The surface covered by this nanobody is a patch of helix, strand and loop on a PaaI family thioesterase from Actinomycetes. All structures and binding effects here are computed estimates that experiments would have to confirm.

Target, possibly one domain of the protein: MSEVPVTTGDYAMQMPVSDRVSNNRGGLQGGLLTTLVDICAGCAALVDLPAGQTAATADLNLHFLSAVTVGPARAEATVVRRGKRQIVTQVEVHDVGRDVLAAIATATFTVLELREGQPDRRSINA

Starting nanobody: QVQLQESGGGLVQAGGSLRLSCAASGSISLIRYMDWDRQAPGKQRELVATISYRGTAKYADSVKGRFTISRDNAKNTVYLQMNSLKPEDTAVYYCNANAVPPGEPLRDYWGQGTQVTVSS

Residues are numbered sequentially along each chain, without an antibody scheme. Each candidate carries mutations made on the incumbent, the best design so far, and is compared with it.

## Candidate 1

Problem: Binder N96, in CDR3, rests against target R121. What does N to Q at position 96 do?

Solution: The candidate scores about level with the incumbent, which stays. Q96 only grazes target R121 and R122, so the longer amide appears to add nothing useful.

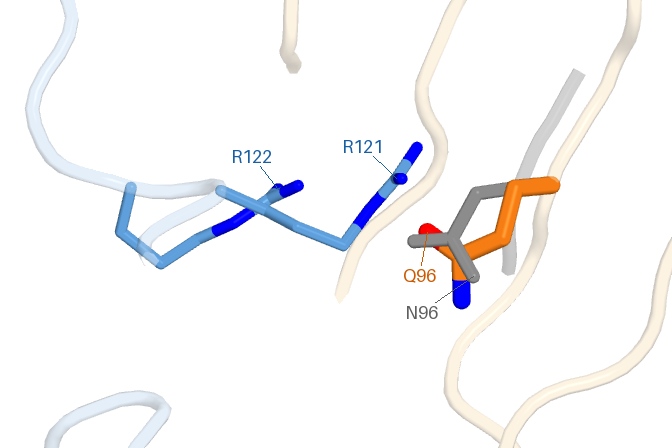
N to Q at binder position 96 near target R121 and R122, with the old side chain gray, the new one orange and the target's residues blue. Here and below, any dashes link polar atoms that lie close in one sampled model; the text counts only contacts that most of the models share.

## Candidate 2

Problem: Binder K58 in CDR2 and P101 in CDR3 have no lasting target contact. What follows from K to D at position 58 with P to A at position 101?

Solution: The pair scores above the incumbent and replaces it. D58 lies against target I124, and binder Y59 and D61 gain backbone hydrogen bonds to target N125, while A101 makes no lasting contact. A closer fit to this target loop may help, but neither mutation can be credited alone.

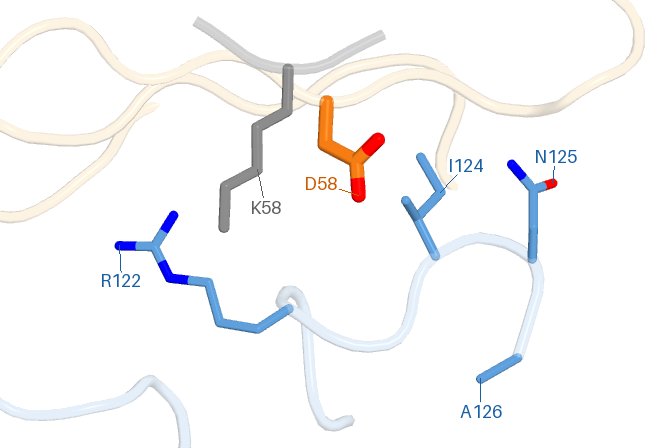
K to D at binder position 58, with target R122, I124 and N125.

## Candidate 3

Problem: Binder Y53, in CDR2, hydrogen-bonds to target E3 and contacts V47, while binder D58 touches target I124. How does Y to E at position 53 fare with D to F at position 58?

Solution: It scores far below the incumbent, with no reliable binding pose predicted. A glutamate could repel target E3, although the bulky F58 may also contribute.

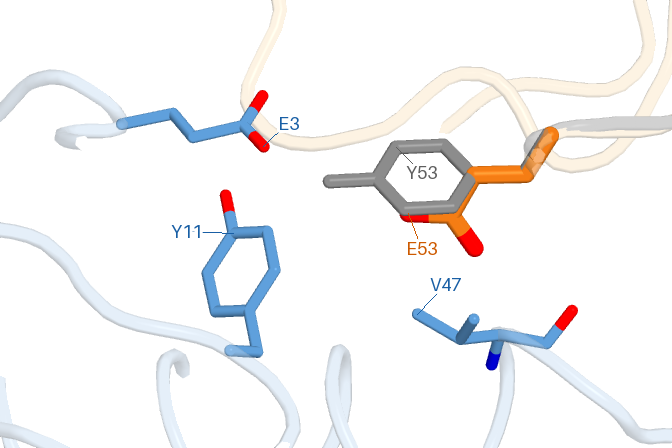
Y to E at binder position 53, overlaid on the earlier pose, with target E3, Y11 and V47.

## Candidate 4

Problem: Binder R32, in CDR1, lies against target L46 and hydrogen-bonds to the backbone of P50 and Q53. Binder D58 touches target I124. What comes of R to S at position 32 with D to S at position 58?

Solution: The score falls far below the incumbent's, and the binder's placement is uncertain. Serine is probably too short to reach the backbone groups that arginine holds, but the two mutations cannot be separated here.

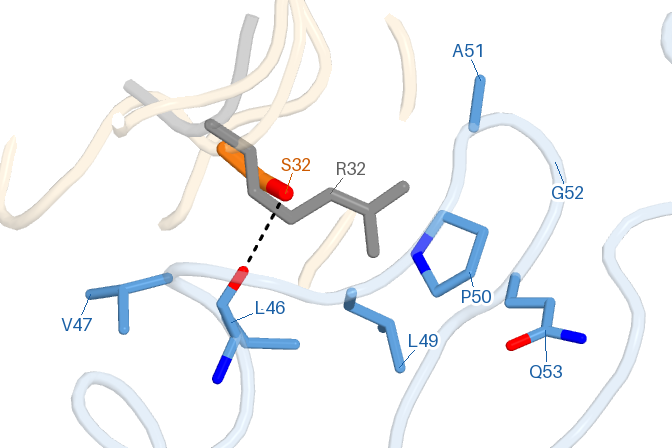
R to S at binder position 32, with target L46, P50 and Q53.

## Candidate 5

Problem: Binder Y59, in CDR2, has a backbone hydrogen bond to target N125. What is the effect of Y to T at position 59?

Solution: The two designs score about the same, so Y59 stays. T59 brushes target I124 and binder T50 settles against it, while binder positions 59 and 61 lose their bonds to target N125. Those bonds seem dispensable, or the new packing offsets their loss.

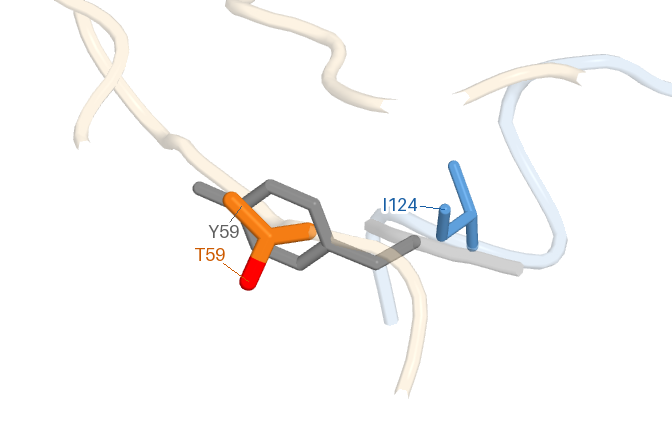
Y to T at binder position 59, with target I124.

## Candidate 6

Problem: Binder R54, in CDR2, forms salt bridges with target D10 and D48 and leans on V47 and D48. How does R to I at position 54 compare?

Solution: This candidate scores far below the incumbent and yields no dependable pose. Isoleucine cannot pair with aspartates, so the lost positive charge is the likely cause.

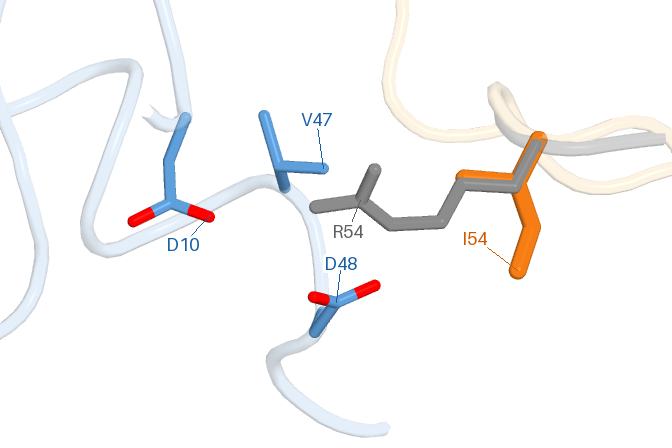
R to I at binder position 54, overlaid on the earlier pose, with target D10, V47 and D48.

## Candidate 7

Problem: Binder R32 contacts target L46 and bonds to the backbone of P50 and Q53. What happens with R to F at position 32 alone?

Solution: Phenylalanine scores far below arginine, leaving the pose unresolved. The ring could cover a leucine but cannot donate hydrogen bonds to backbone carbonyls, which suggests that arginine's long reach and polar tip matter here.

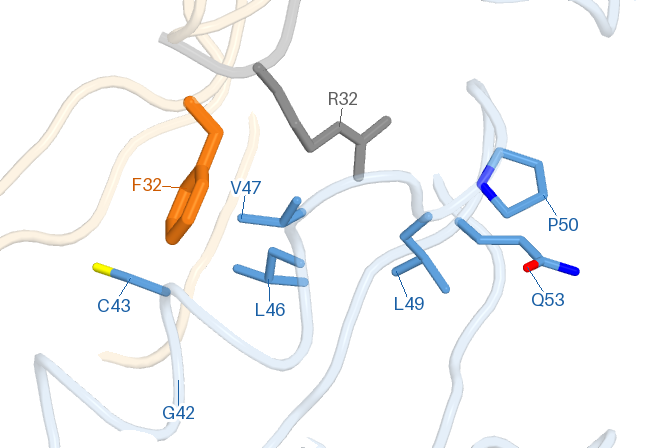
R to F at binder position 32, with target L46, L49, P50 and Q53.

## Candidate 8

Problem: Binder D58 sits against target I124. Where does D to H at position 58 leave the design?

Solution: It scores below the incumbent. H58 makes only glancing contact with target I124 and N125, and binder D61 loses its backbone bond to that asparagine. Candidate 5 loses the same bond without penalty, so the contacts do not clearly explain the drop.

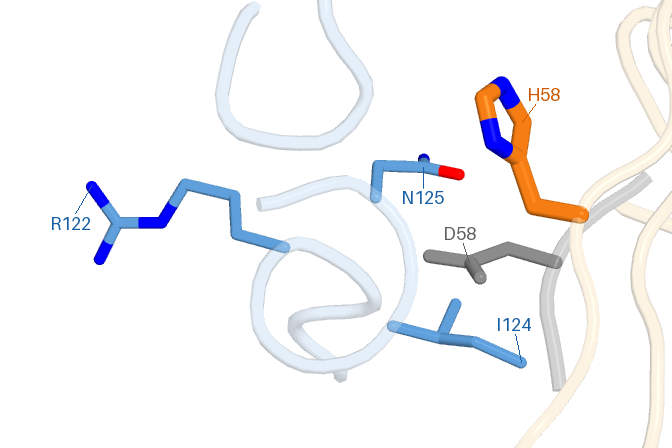
D to H at binder position 58, with target R122, I124 and N125.

## Candidate 9

Problem: Binder N98, in CDR3, has no persistent contact with the target. What does N to E at position 98 bring?

Solution: The candidate scores far above the incumbent and takes its place. E98 lies along target R122 and forms a salt bridge with it, as binder D35 now does too. Surrounding this arginine with acidic groups probably drives the gain.

Meanwhile, binder R32 trades its backbone partner from target P50 to L46. Binder D35 stops packing against target R121, and binder D61 loses its bond to target N125.

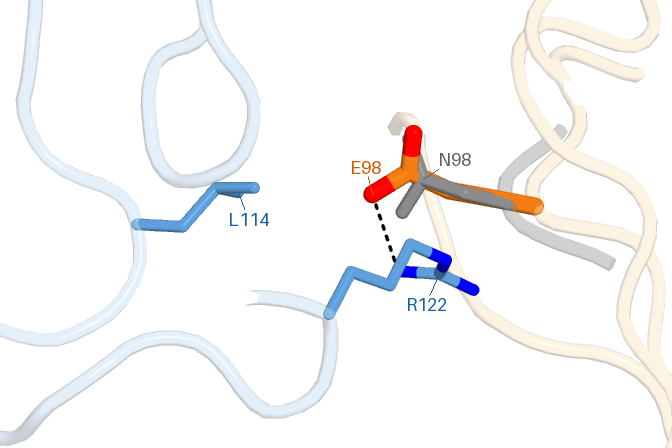
N to E at binder position 98, with target L114 and R122.

## Candidate 10

Problem: Binder R54 pairs with target D10 and D48, and binder L106, in CDR3, touches target L114. What results from R to K at position 54 with L to Q at position 106?

Solution: Together they score below the incumbent. K54 keeps the salt bridges, and Q106 leaves target L114 to hydrogen-bond with T54 and the backbone of Q53. Binder R32 gains bonds to the backbone of target L49 and P50, but binder E98 no longer packs against target R122. The new polar contacts may not repay the lost packing, though either mutation could be responsible.

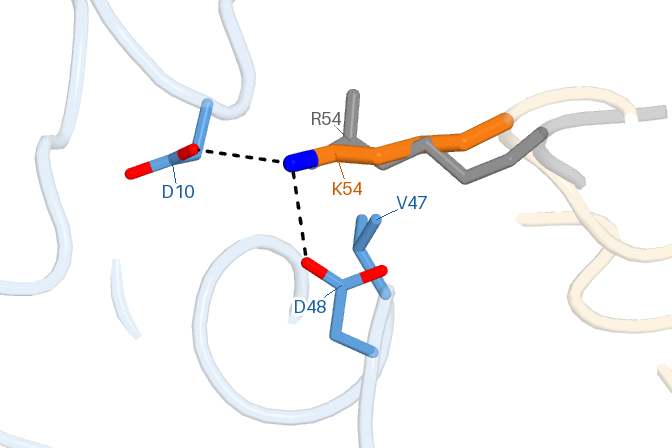
R to K at binder position 54, with target D10, V47 and D48.

## Candidate 11

Problem: Binder R32 bonds to the backbone of target L46 and Q53. Binder Y53 bonds to target E3 and touches V47. How does R to F at position 32 perform with Y to L at position 53?

Solution: The score is far below the incumbent's, and no trustworthy pose emerges. Neither new side chain can hydrogen-bond. F32 has a similar effect alone in candidate 7, so little can be inferred about L53.

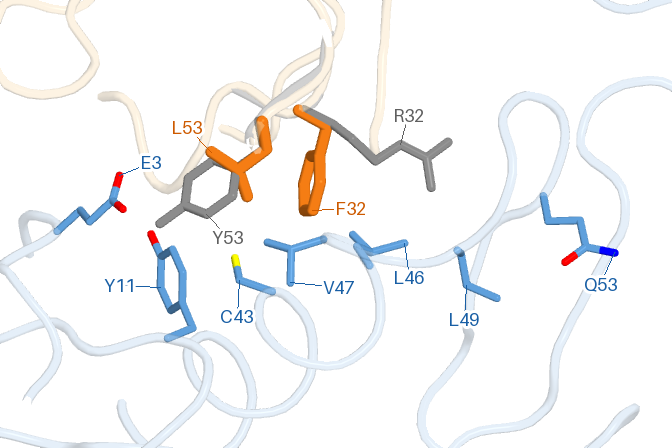
R to F at binder position 32 and Y to L at position 53, overlaid on the earlier pose, with target E3, L46, V47 and Q53.

## Candidate 12

Problem: Binder S29, in CDR1, has a backbone hydrogen bond to target Y11, and binder R32 holds the backbone of target L46 and Q53. What follows from S to D at position 29 with R to Y at position 32?

Solution: This combination scores far below the incumbent and cannot be placed with confidence. Tyrosine's hydroxyl is probably a poor substitute for arginine's several hydrogen-bond donors. The share due to D29 is unknown.

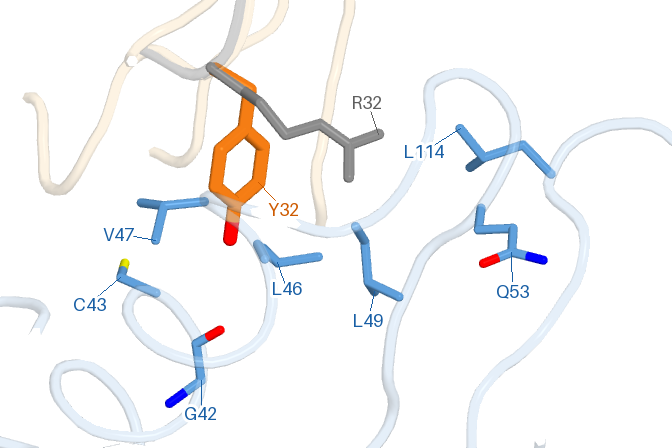
R to Y at binder position 32, overlaid on the earlier pose, with target L46, L49 and Q53.

## Candidate 13

Problem: Binder D58 now only skims target I124 and N125. What does D to K at position 58, restoring the starting residue, do?

Solution: It scores roughly even with the incumbent, and D58 stays. K58 just brushes target R122 and I124. Charge here seems unimportant in this design, which cautions against crediting candidate 2's gain to the aspartate alone.

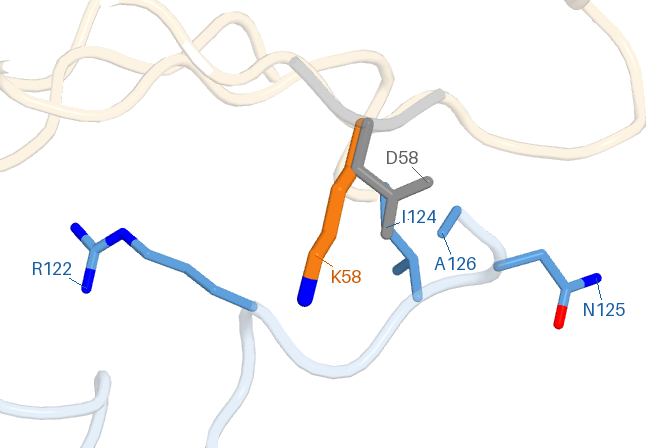
D to K at binder position 58, with target R122, I124 and N125.

## Candidate 14

Problem: Binder L30, in CDR1, nestles among target Y11, C43, L46 and V47. How does L to M at position 30 fare?

Solution: Methionine scores on a par with leucine, which is kept. M30 touches the same target residues, so this hydrophobic patch seems to accept either similarly sized nonpolar side chain.

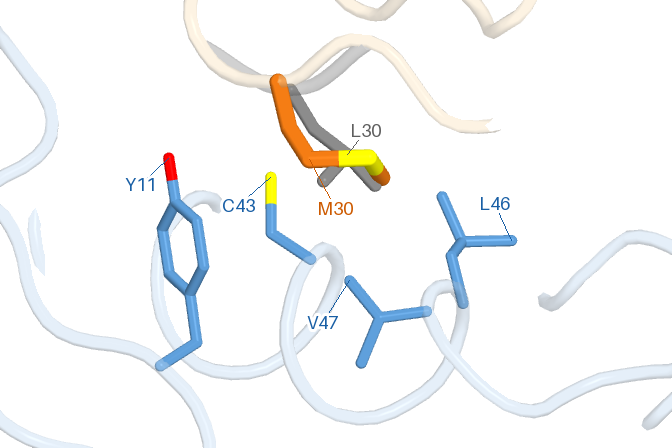
L to M at binder position 30, with target Y11, C43, L46 and V47.

## Candidate 15

Problem: Binder S29 meets the target through a backbone hydrogen bond to Y11. What comes of S to Y at position 29?

Solution: The candidate scores above the incumbent and succeeds it. Y29 keeps the backbone bond and lays its ring against target M1, M13 and I39. It probably helps by burying nonpolar surface that serine cannot reach.

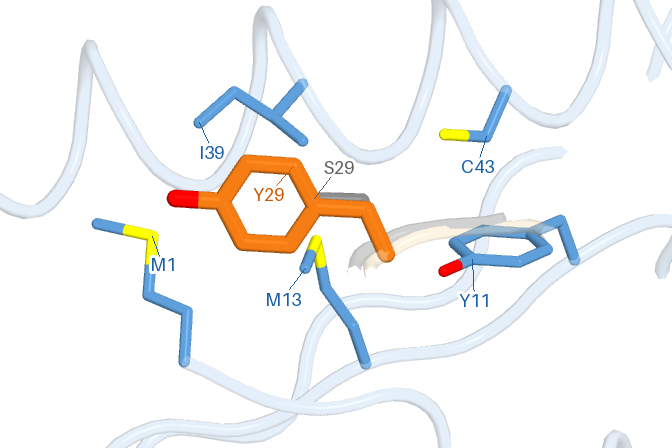
S to Y at binder position 29, with target M1, Y11, M13 and I39.

## Candidate 16

Problem: Binder D35, in CDR1, forms salt bridges with target R121 and R122. What is the effect of D to Y at position 35?

Solution: The design scores below the incumbent. Y35 only grazes target A51. Binder A60 and D61 gain contacts with target I124 and N125, respectively, but binder Y33, L47 and Y53 lose packing against target R122, R121 and E3. Replacing the arginines' charge partner with a bulky ring likely unsettles the fit.

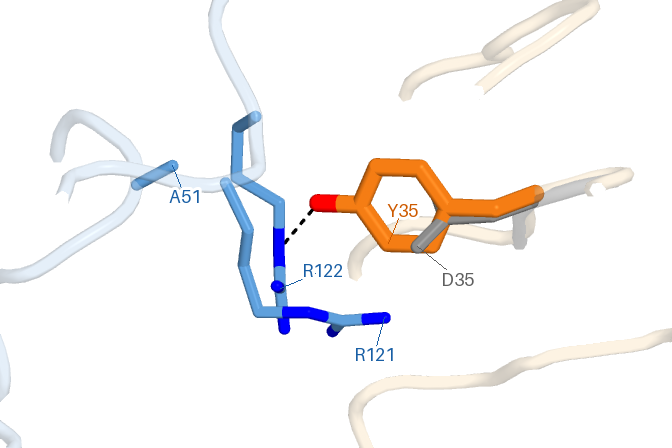
D to Y at binder position 35, with target A51, R121 and R122.

## Candidate 17

Problem: Binder Y33, in CDR1, bonds to the backbone of target A51 and lies against A51 and R122. Binder L106 touches target L114. What happens with Y to K at position 33 and L to V at position 106?

Solution: The pair scores below the incumbent. V106 still touches target L114, but K33 puts a positive charge near target R122. Binder D35, E98 and L47 lose packing against the target's arginines, despite added contacts elsewhere. Repulsion is a plausible cause, though K33 is not tested alone.

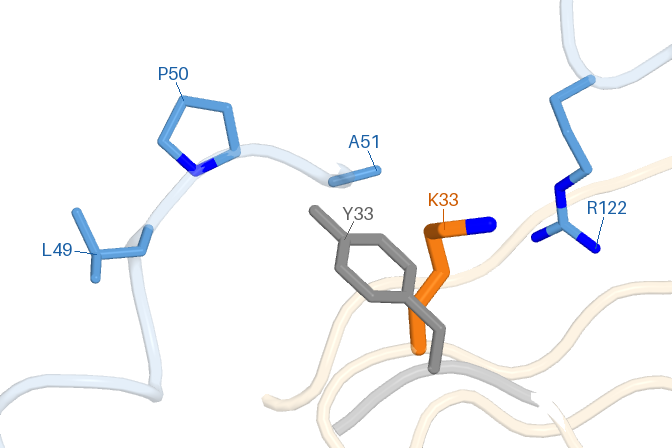
Y to K at binder position 33, with target P50, A51 and R122.

## Candidate 18

Problem: Binder Y29 covers target M1, M13 and I39, and binder R32 bonds to the backbone of target L46 and Q53. How does Y to E at position 29 compare when joined by R to Y at position 32?

Solution: It scores far below the incumbent, with no convincing pose. Glutamate would bring charge to a nonpolar patch, and tyrosine again displaces arginine's donors. Either could account for the fall.

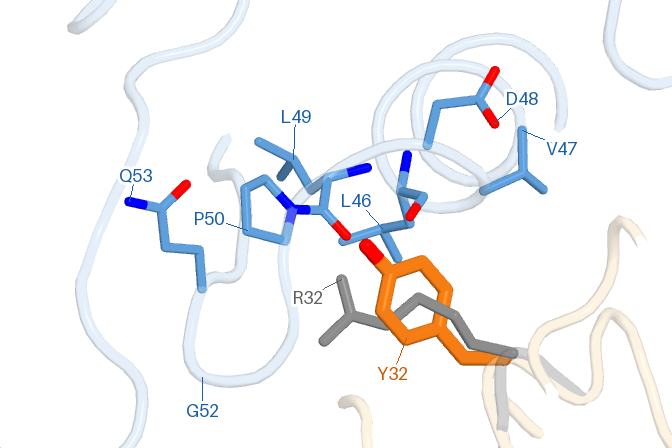
R to Y at binder position 32, overlaid on the earlier pose, with target L46, P50 and Q53.

## What this target wants

The best design is candidate 15, which scores far above the start and has a confidently predicted interface. It carries S to Y at position 29, K to D at position 58, N to E at position 98 and P to A at position 101.

Final nanobody: QVQLQESGGGLVQAGGSLRLSCAASGSIYLIRYMDWDRQAPGKQRELVATISYRGTADYADSVKGRFTISRDNAKNTVYLQMNSLKPEDTAVYYCNAEAVAPGEPLRDYWGQGTQVTVSS

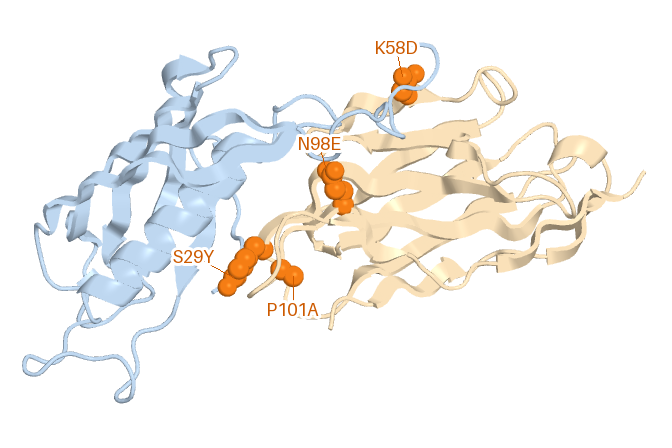
The whole final complex, with the target pale blue, the binder pale orange and the side chains that differ from the start as orange spheres.

The predictions favor acidic binder residues around target R121 and R122. Mutations support this at positions 35 and 98, while binder D37 and D108 form further salt bridges that go untested. Across from target D10 and D48, they favor a positive charge at binder position 54, with arginine the safer choice.

They also favor arginine at binder position 32, reaching the backbone of target L46 and Q53, since every candidate without it scores far below its incumbent. The nonpolar surface suits tyrosine at binder position 29 and leucine or methionine at 30. Binder Y33, Y53 and L106 are worth keeping, though they are only changed alongside other mutations. Binder positions 58, 59 and 96 allow some variation.

The changes to avoid, by these predictions, are replacing binder R32, removing the charge at 35 or 54, putting histidine at 58 and, less certainly, placing like charges beside target R122 or E3.